Tuning a minibinder against a DUF2493 protein

The starting design is an 81-residue minibinder set against a DUF2493 domain-containing protein from Candidatus Cloacimonadota, whose sequence here may be just one domain.

Target: MKLAVIGNKDFFGYKLFCKTISRHQNITTIISGGAPGTDAMAKRYAAENEIDFLEFPPQYDKFGPEAKHYRDRQIVDNCDMVLAFWDGNCEGTSYTIDYARKIKKKVIIKKIICQDVHI

Starting design: QEVSLNHVKNLEEFKEVISDPNVDLEELEYHLEDFEDGYIYIVVYPKDGPGSKPEFKKLTEKERKELIKLLRKIIKKRKSQ

Here is the predicted structure of the unmutated complex.
């Protein structure tokens, strides 16, 4: 399964991240956008667990102001499922969730608190 | 996927969808584990059409316990076939 991981740039709770993502079986590839926080934890988890990692950075030279949105669509288009770590407010994460819903991609959304006080 | 637990309008629809045979068993087990661990949120889309966006519905303790009982029953039935 190719798992897209998206979420808040200000989420740094690796313990909760690992507990959550490890519940998904048969991950062959983790796909991410290369941002801080959630995306950085996805890259770390992939490295620690020897899971293939595919990153879609924004291509500003090619797409200008729409580069982030185009990149977010690339992430969703190339995955089997989306796992989102979201506080309910982050607009970039909201955009990607909305796109995934529109194209009928499976999405699991985990509510997070950016201070990571949950176990 | 219109029958997915990710596209329900409210808690009542969430309860209806978990009984649908087209819902993935692994998705049901995922939610059961969350609620047994004390996770108290489901995702809802209360509006249709333009401006529709996901929101978190916070469960009361009673609602969480009810979902655990319902999920256990449904998962047991589907595994016993």
């Amino acid at each position: 399964m190719k798992l897209a991981v998206i979420g808040n740039k200000d989420f740094f709770g690796y313990k909760l991240f690992c507990k959550t993502i490890s519940r998904h079986q048969n991950i062959t590839t983790i796909i991410s956008g290369g941002a801080p926080g959630t995306d950085a934890m996805a890259k770390r988890y992939a490295a620690e667990n020897e899971i293939d990692f595919l990153e879609f950075p924004p291509q500003y030279d090619k797409f200008g102001p729409e580069a982030k949105h185009y990149r977010d669509r690339q992430i969703v288009d190339n995955c089997d499922m989306v796992l989102a770590f979201w506080d309910g407010n982050c607009e970039g994460t909201s955009y990607t969730i909305d796109y995934a819903r529109k194209i009928k991609k499976k999405v699991i959304i985990k509510k997070i608190i950016c201070q990571d006080v949950h176990i | 996927q219109e029958v997915s637990l990710n596209h329900v309008k409210n808690l009542e629809e969430f309860k209806e969808v978990i009984s649908d045979p087209n819902v993935d068993l692994e998705e049901l087990e995922y939610h059961l584990e969350d609620f047994e661990d004390g996770y108290i949120y489901i995702v809802v889309y209360p509006k249709d059409g333009p401006g529709s966006k996901p929101e978190f519905k916070k469960l009361t303790e009673k609602e969480r316990k009810e979902l655990i009982k319902l999920l256990r029953k449904i998962i047991k039935k589907r595994k016993s076939q």

The binder's second helix presents Y30, E33, D34 and D37 to a largely basic patch around the target's K19, R23 and K110. Its strands lay Y41, V43 and F56 across the target's W86, I109 and K111, while loop residues reach the target's R101 and K106. All structures and outcomes here are computed rather than measured, with each effect resting on how a model scores the predicted interface. Each step tests a mutation of the incumbent, the best design so far.

Problem: What does V43W do in the binder's first strand?

Solution: It brings a large predicted loss. Valine rests against the target's I109, whereas the tryptophan variant cannot be placed reliably. The bulky ring probably does not fit this space.

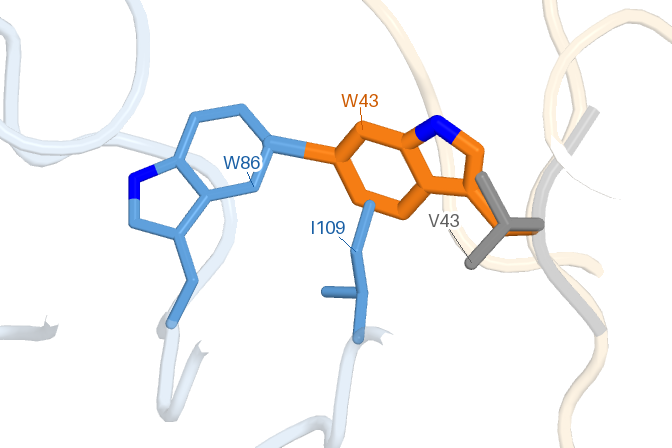
V43W beside the target's W86 and I109, with the old side chain gray, the new one orange and target residues blue. In every panel, a dashed line is a polar contact in that particular model; only those that persist from model to model count as bonds in the text.

Problem: How does Y41D fare on the same strand?

Solution: The score is about level, so tyrosine stays. Both side chains lie against the target's K111, and aspartate adds a salt bridge to it. Binder E26 also pairs with target K106. The cost of stripping water from charged groups may offset these attractions.

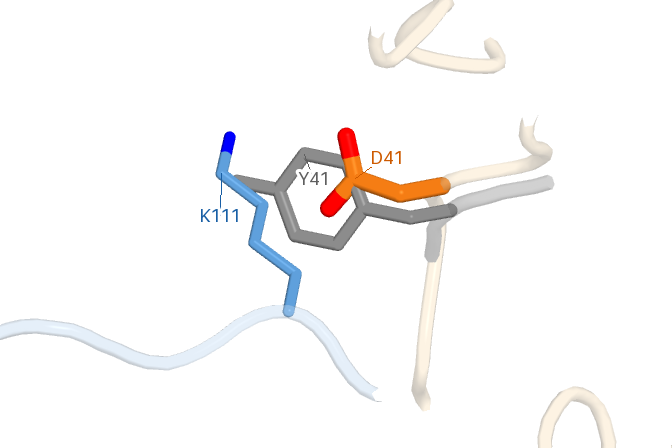
Y41D with the target's K111.

Problem: What follows from F56E, in the binder's second strand?

Solution: The variant is predicted to bind more weakly. Phenylalanine nestles among the target's W86, G88, I109 and K111, but with glutamate no dependable pose emerges. An acid is likely a poor substitute for a ring on this mostly nonpolar surface.

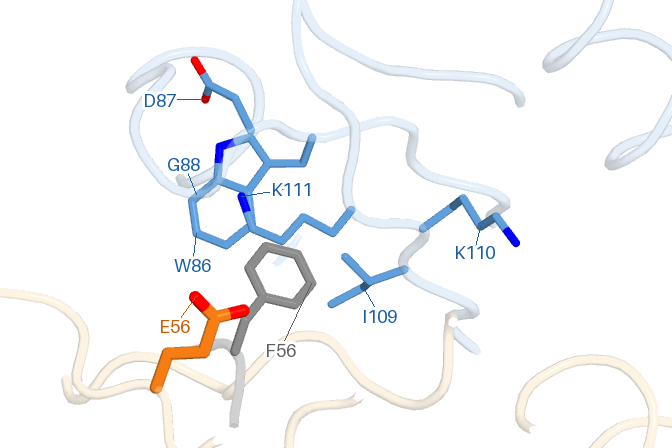
F56E overlaid on the earlier pose, near the target's W86, I109 and K111.

Problem: And the opposite charge, F56K?

Solution: This is inferior by the score, and F56 remains. The binder's placement again becomes uncertain. Since both charges fare poorly, losing the ring's fit against the target's W86 and I109 seems to matter more than the sign of the charge.

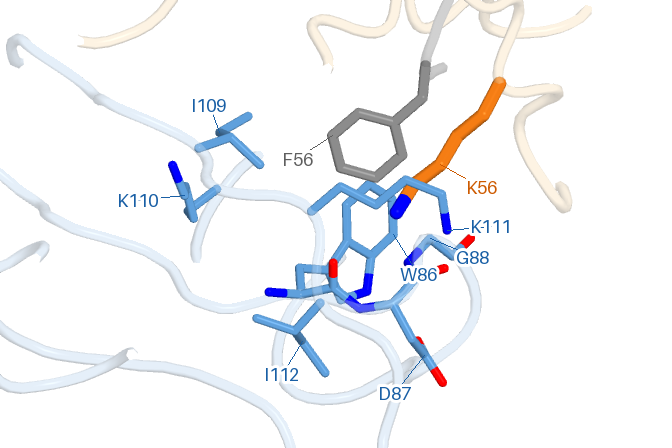
F56K overlaid on the earlier pose, near the target's W86, I109 and K111.

Problem: What about E2K, in the loop at the binder's N-terminus?

Solution: Predicted binding is essentially unchanged, and the incumbent stands. Neither glutamate nor lysine keeps contact with the target. Binder Y45 gains a hydrogen bond to target R101, without evident benefit.

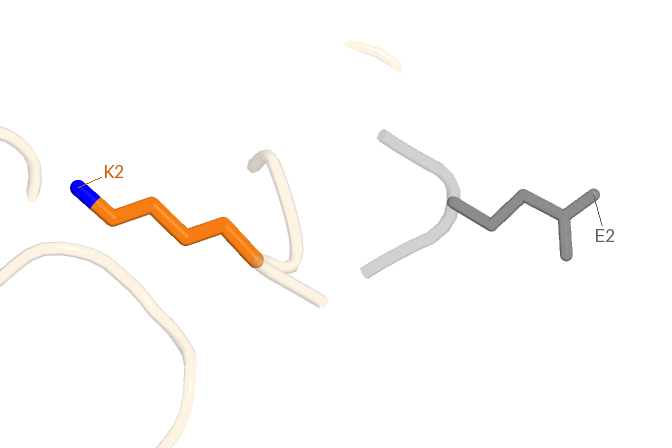
E2K, with the old binder overlaid on the new pose and no target residue close enough to draw.

Problem: How does E2R compare?

Solution: It makes no appreciable difference to the score, so glutamate stays. Arginine also has no lasting target partner, and the salt bridge from binder D24 to target K106 disappears. Charge at position 2 appears to matter little.

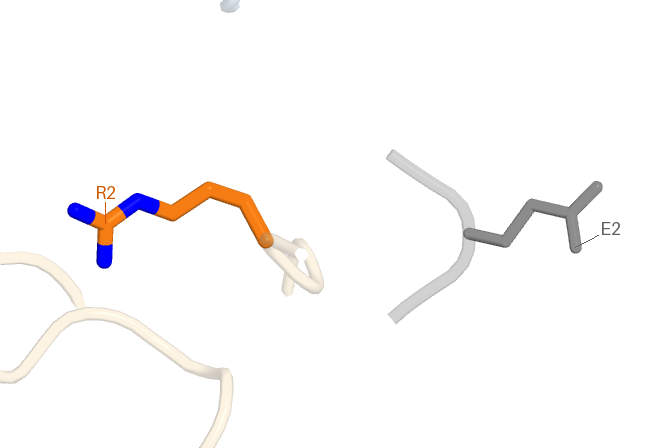
E2R, with the old binder overlaid on the new pose and no target residue within drawing range.

Problem: What happens with Y39G, in the loop after the binder's second helix?

Solution: The modelled interface improves, and this becomes the incumbent. Tyrosine leans on the target's K110 and hydrogen-bonds to its K111 backbone, and glycine gives up both interactions.

Other contacts shift. The backbone of binder N6 now bonds to target R101, binder E26 bonds to target H24, and binder Y30 meets target T20. Gone are the hydrogen bonds from binder N6 to target V107 and from the binder's Y30 backbone to target R23, along with binder H7's packing against target R101. Glycine's flexibility may let the binder settle differently.

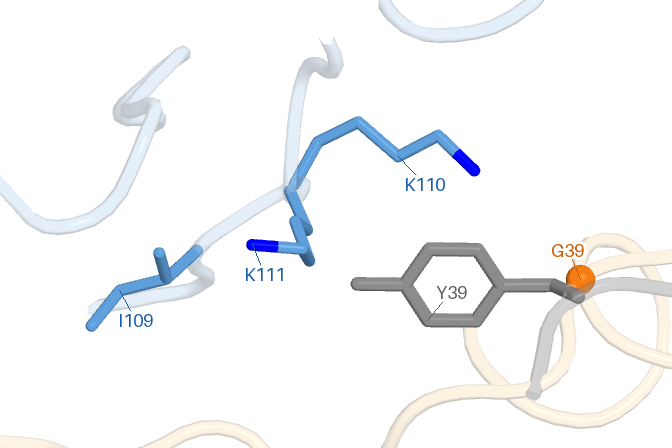
Y39G beside the target's I109, K110 and K111.

Problem: What is the effect of E33M, in the binder's second helix?

Solution: The variant is expected to be a weaker binder and is dropped. Methionine lies against the target's R23 as glutamate does, but binder N6 loses its bond to target R101, and binder P54 leaves target I109. An acid may suit this basic patch better, even without a steady salt bridge.

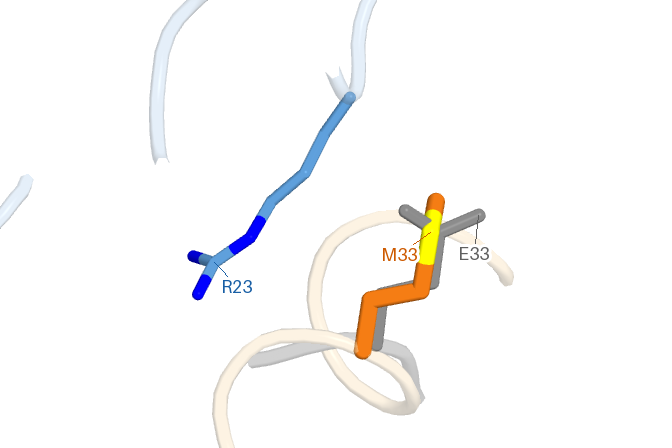
E33M against the target's R23.

Problem: Back on the binder's first strand, what does Y41F do?

Solution: The modelled interface holds steady, and tyrosine is retained. Either ring rests on the target's K111, suggesting that the hydroxyl contributes little.

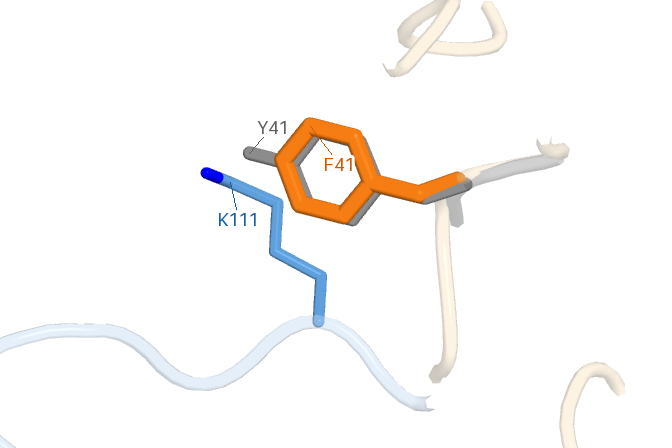
Y41F against the target's K111.

Problem: How does the binder loop mutation S52T turn out?

Solution: The prediction hardly moves, so serine stays. Both residues only graze the target's D98 and R101, and the extra methyl group apparently finds little to touch.

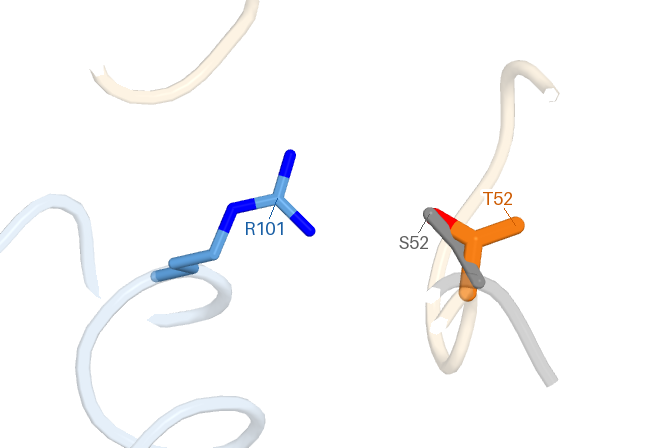
S52T near the target's R101.

Problem: What comes of F56Y, which adds a hydroxyl to the binder's ring?

Solution: The modelled interface deteriorates sharply, and phenylalanine is kept. Tyrosine hydrogen-bonds to the target's W86 backbone and touches its D87, retaining the target's W86, G88 and K111 as neighbors but losing I109.

Along the binder's helix, E33 gains a salt bridge to target R23 while D34 loses its own, and Y30 and D37 stop packing against target T20 and K19, respectively. Accommodating the hydroxyl may pull the ring out of position and disturb the wider fit.

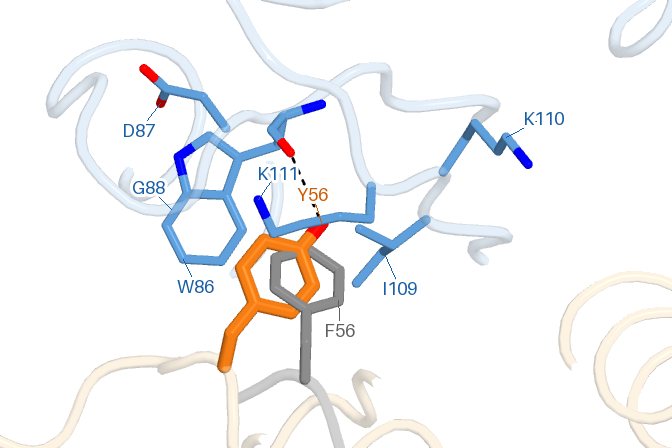
F56Y among the target's W86, D87, G88, I109 and K111.

Problem: What does E33V do to the binder's helix?

Solution: The variant is far inferior by the score and is discarded. Glutamate's contact with the target's R23 gives way to an unresolved pose. Like methionine, valine removes the charge, but it is also shorter and less suited to helices, which could explain the steeper drop.

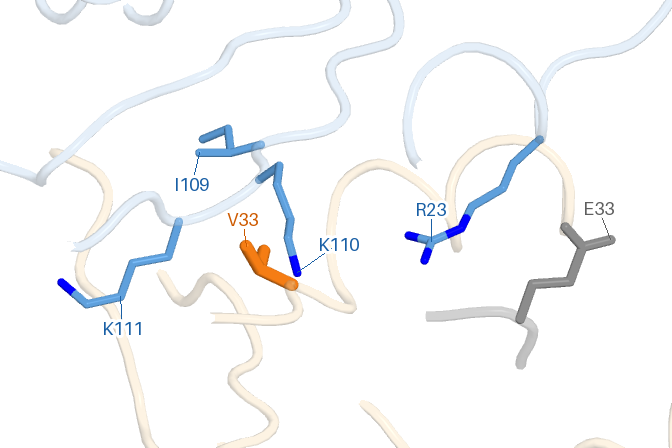
E33V overlaid on the earlier pose, near the target's R23 and K110.

Problem: How does E2P play out at the binder's N-terminus?

Solution: It yields a predicted gain and is carried forward with Y39G. Proline, like glutamate, makes no persistent target contact, but binder N6 regains its bond to the target's V107 backbone and binder E26 settles against target K106. As lysine and arginine are neutral in effect here, backbone stiffening is a likelier cause than removing the acid, though the contacts cannot establish that.

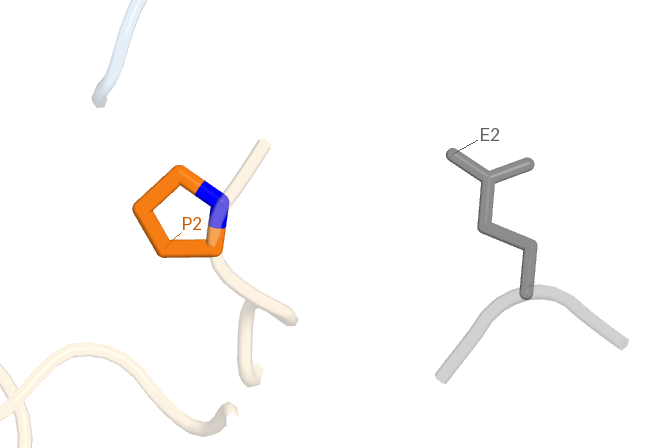
E2P, with the old binder overlaid on the new pose and no target residue near enough to show.

Problem: What about Y30W, in the binder's second helix?

Solution: This design is predicted to bind more tightly and takes over as incumbent. Tyrosine touches the target's T20, R23 and I108. Tryptophan leaves T20, keeps the others, extends to the target's H24 and K110, and hydrogen-bonds to H24. Binder E26 loses its bond to target H24 and its packing on target K106. The broader ring, with its hydrogen-bond donor, seems well matched to this partly polar surface.

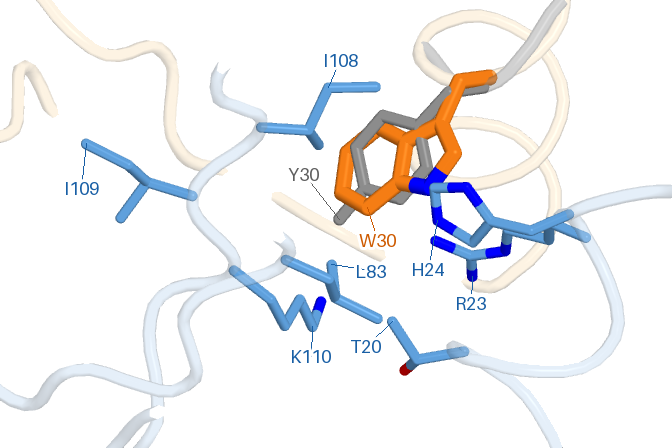
Y30W among the target's T20, R23, H24, I108 and K110.

Problem: What results from F56A in the binder's second strand?

Solution: Predicted binding is much weaker, so the incumbent stands. No trustworthy pose remains. A methyl group presumably cannot span the target's W86, G88, I109 and K111 as phenylalanine does, so being nonpolar is not enough.

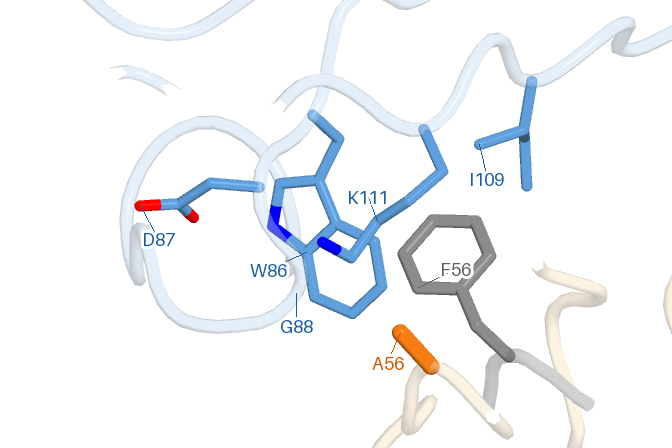
F56A near the target's W86, G88, I109 and K111.

Problem: How does D34W fare in the binder's second helix?

Solution: A large predicted loss leaves the incumbent in place. Aspartate forms salt bridges with the target's R23 and K110, while the tryptophan variant has no well-defined placement. Lost charge pairing, added bulk or both could be responsible.

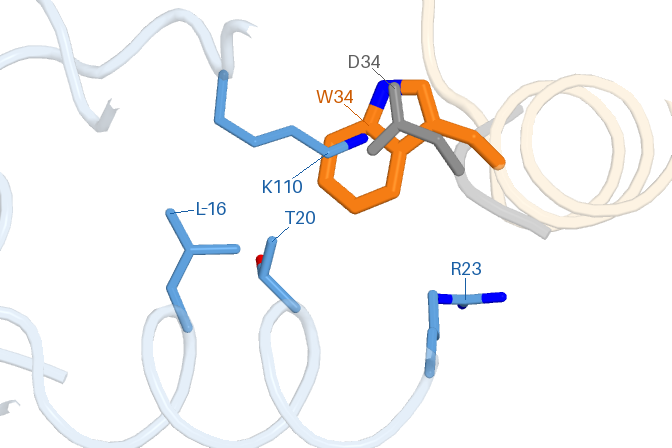
D34W near the target's T20, R23 and K110.

Problem: What does H7N do in the binder's N-terminal loop?

Solution: It is superior by the score and is adopted. Histidine by now only brushes the target's R101, whereas asparagine hydrogen-bonds to it, plausibly because its amide oxygen is a good acceptor for arginine. Binder E27 replaces E26 in a salt bridge with target K106, and binder N6 loses its bond to the target's V107 backbone.

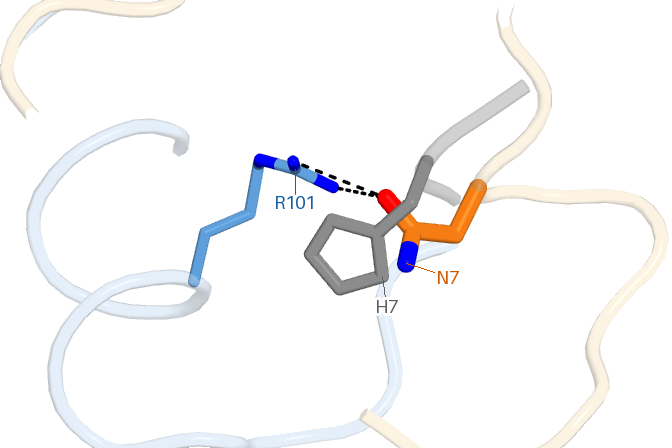
H7N beside the target's R101.

The best design combines E2P, H7N, Y30W and Y39G. It is far superior to the start by the score, and its interface is predicted with confidence.

Final design: QPVSLNNVKNLEEFKEVISDPNVDLEELEWHLEDFEDGGIYIVVYPKDGPGSKPEFKKLTEKERKELIKLLRKIIKKRKSQ

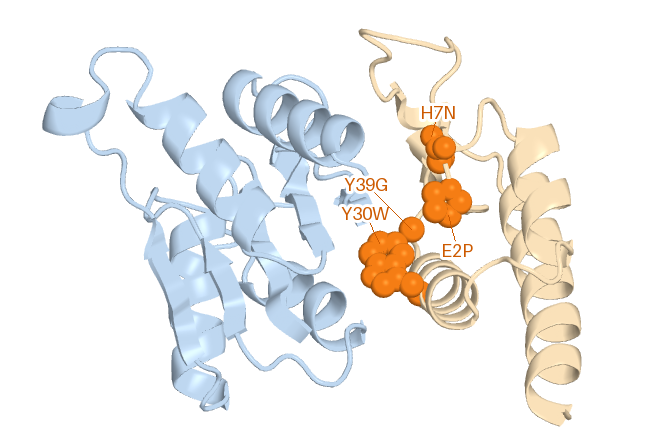
The final complex, with the target pale blue, the binder pale orange and side chains that differ from the start as orange spheres.

Against this target, the predictions favor a closely fitted nonpolar patch over the target's W86 and I109. Binder position 56 prefers phenylalanine to either charge, alanine or even tyrosine, and position 43 prefers compact valine to tryptophan. Along the binder's helix, they favor tryptophan at 30, covering the target's H24 and I108, and acids at 33 and 34 facing its R23, with D34 also reaching target K110. The nonpolar replacements tried for those acids are best avoided.

Around the edges, the predictions favor asparagine at binder position 7 for the target's R101, glycine at 39 and proline at 2, the last two apparently acting indirectly. Binder position 41 tolerates tyrosine, phenylalanine or aspartate, and 52 serine or threonine. An added hydrogen bond or salt bridge is no assurance of a predicted gain, especially if it displaces the packing against the target's I109.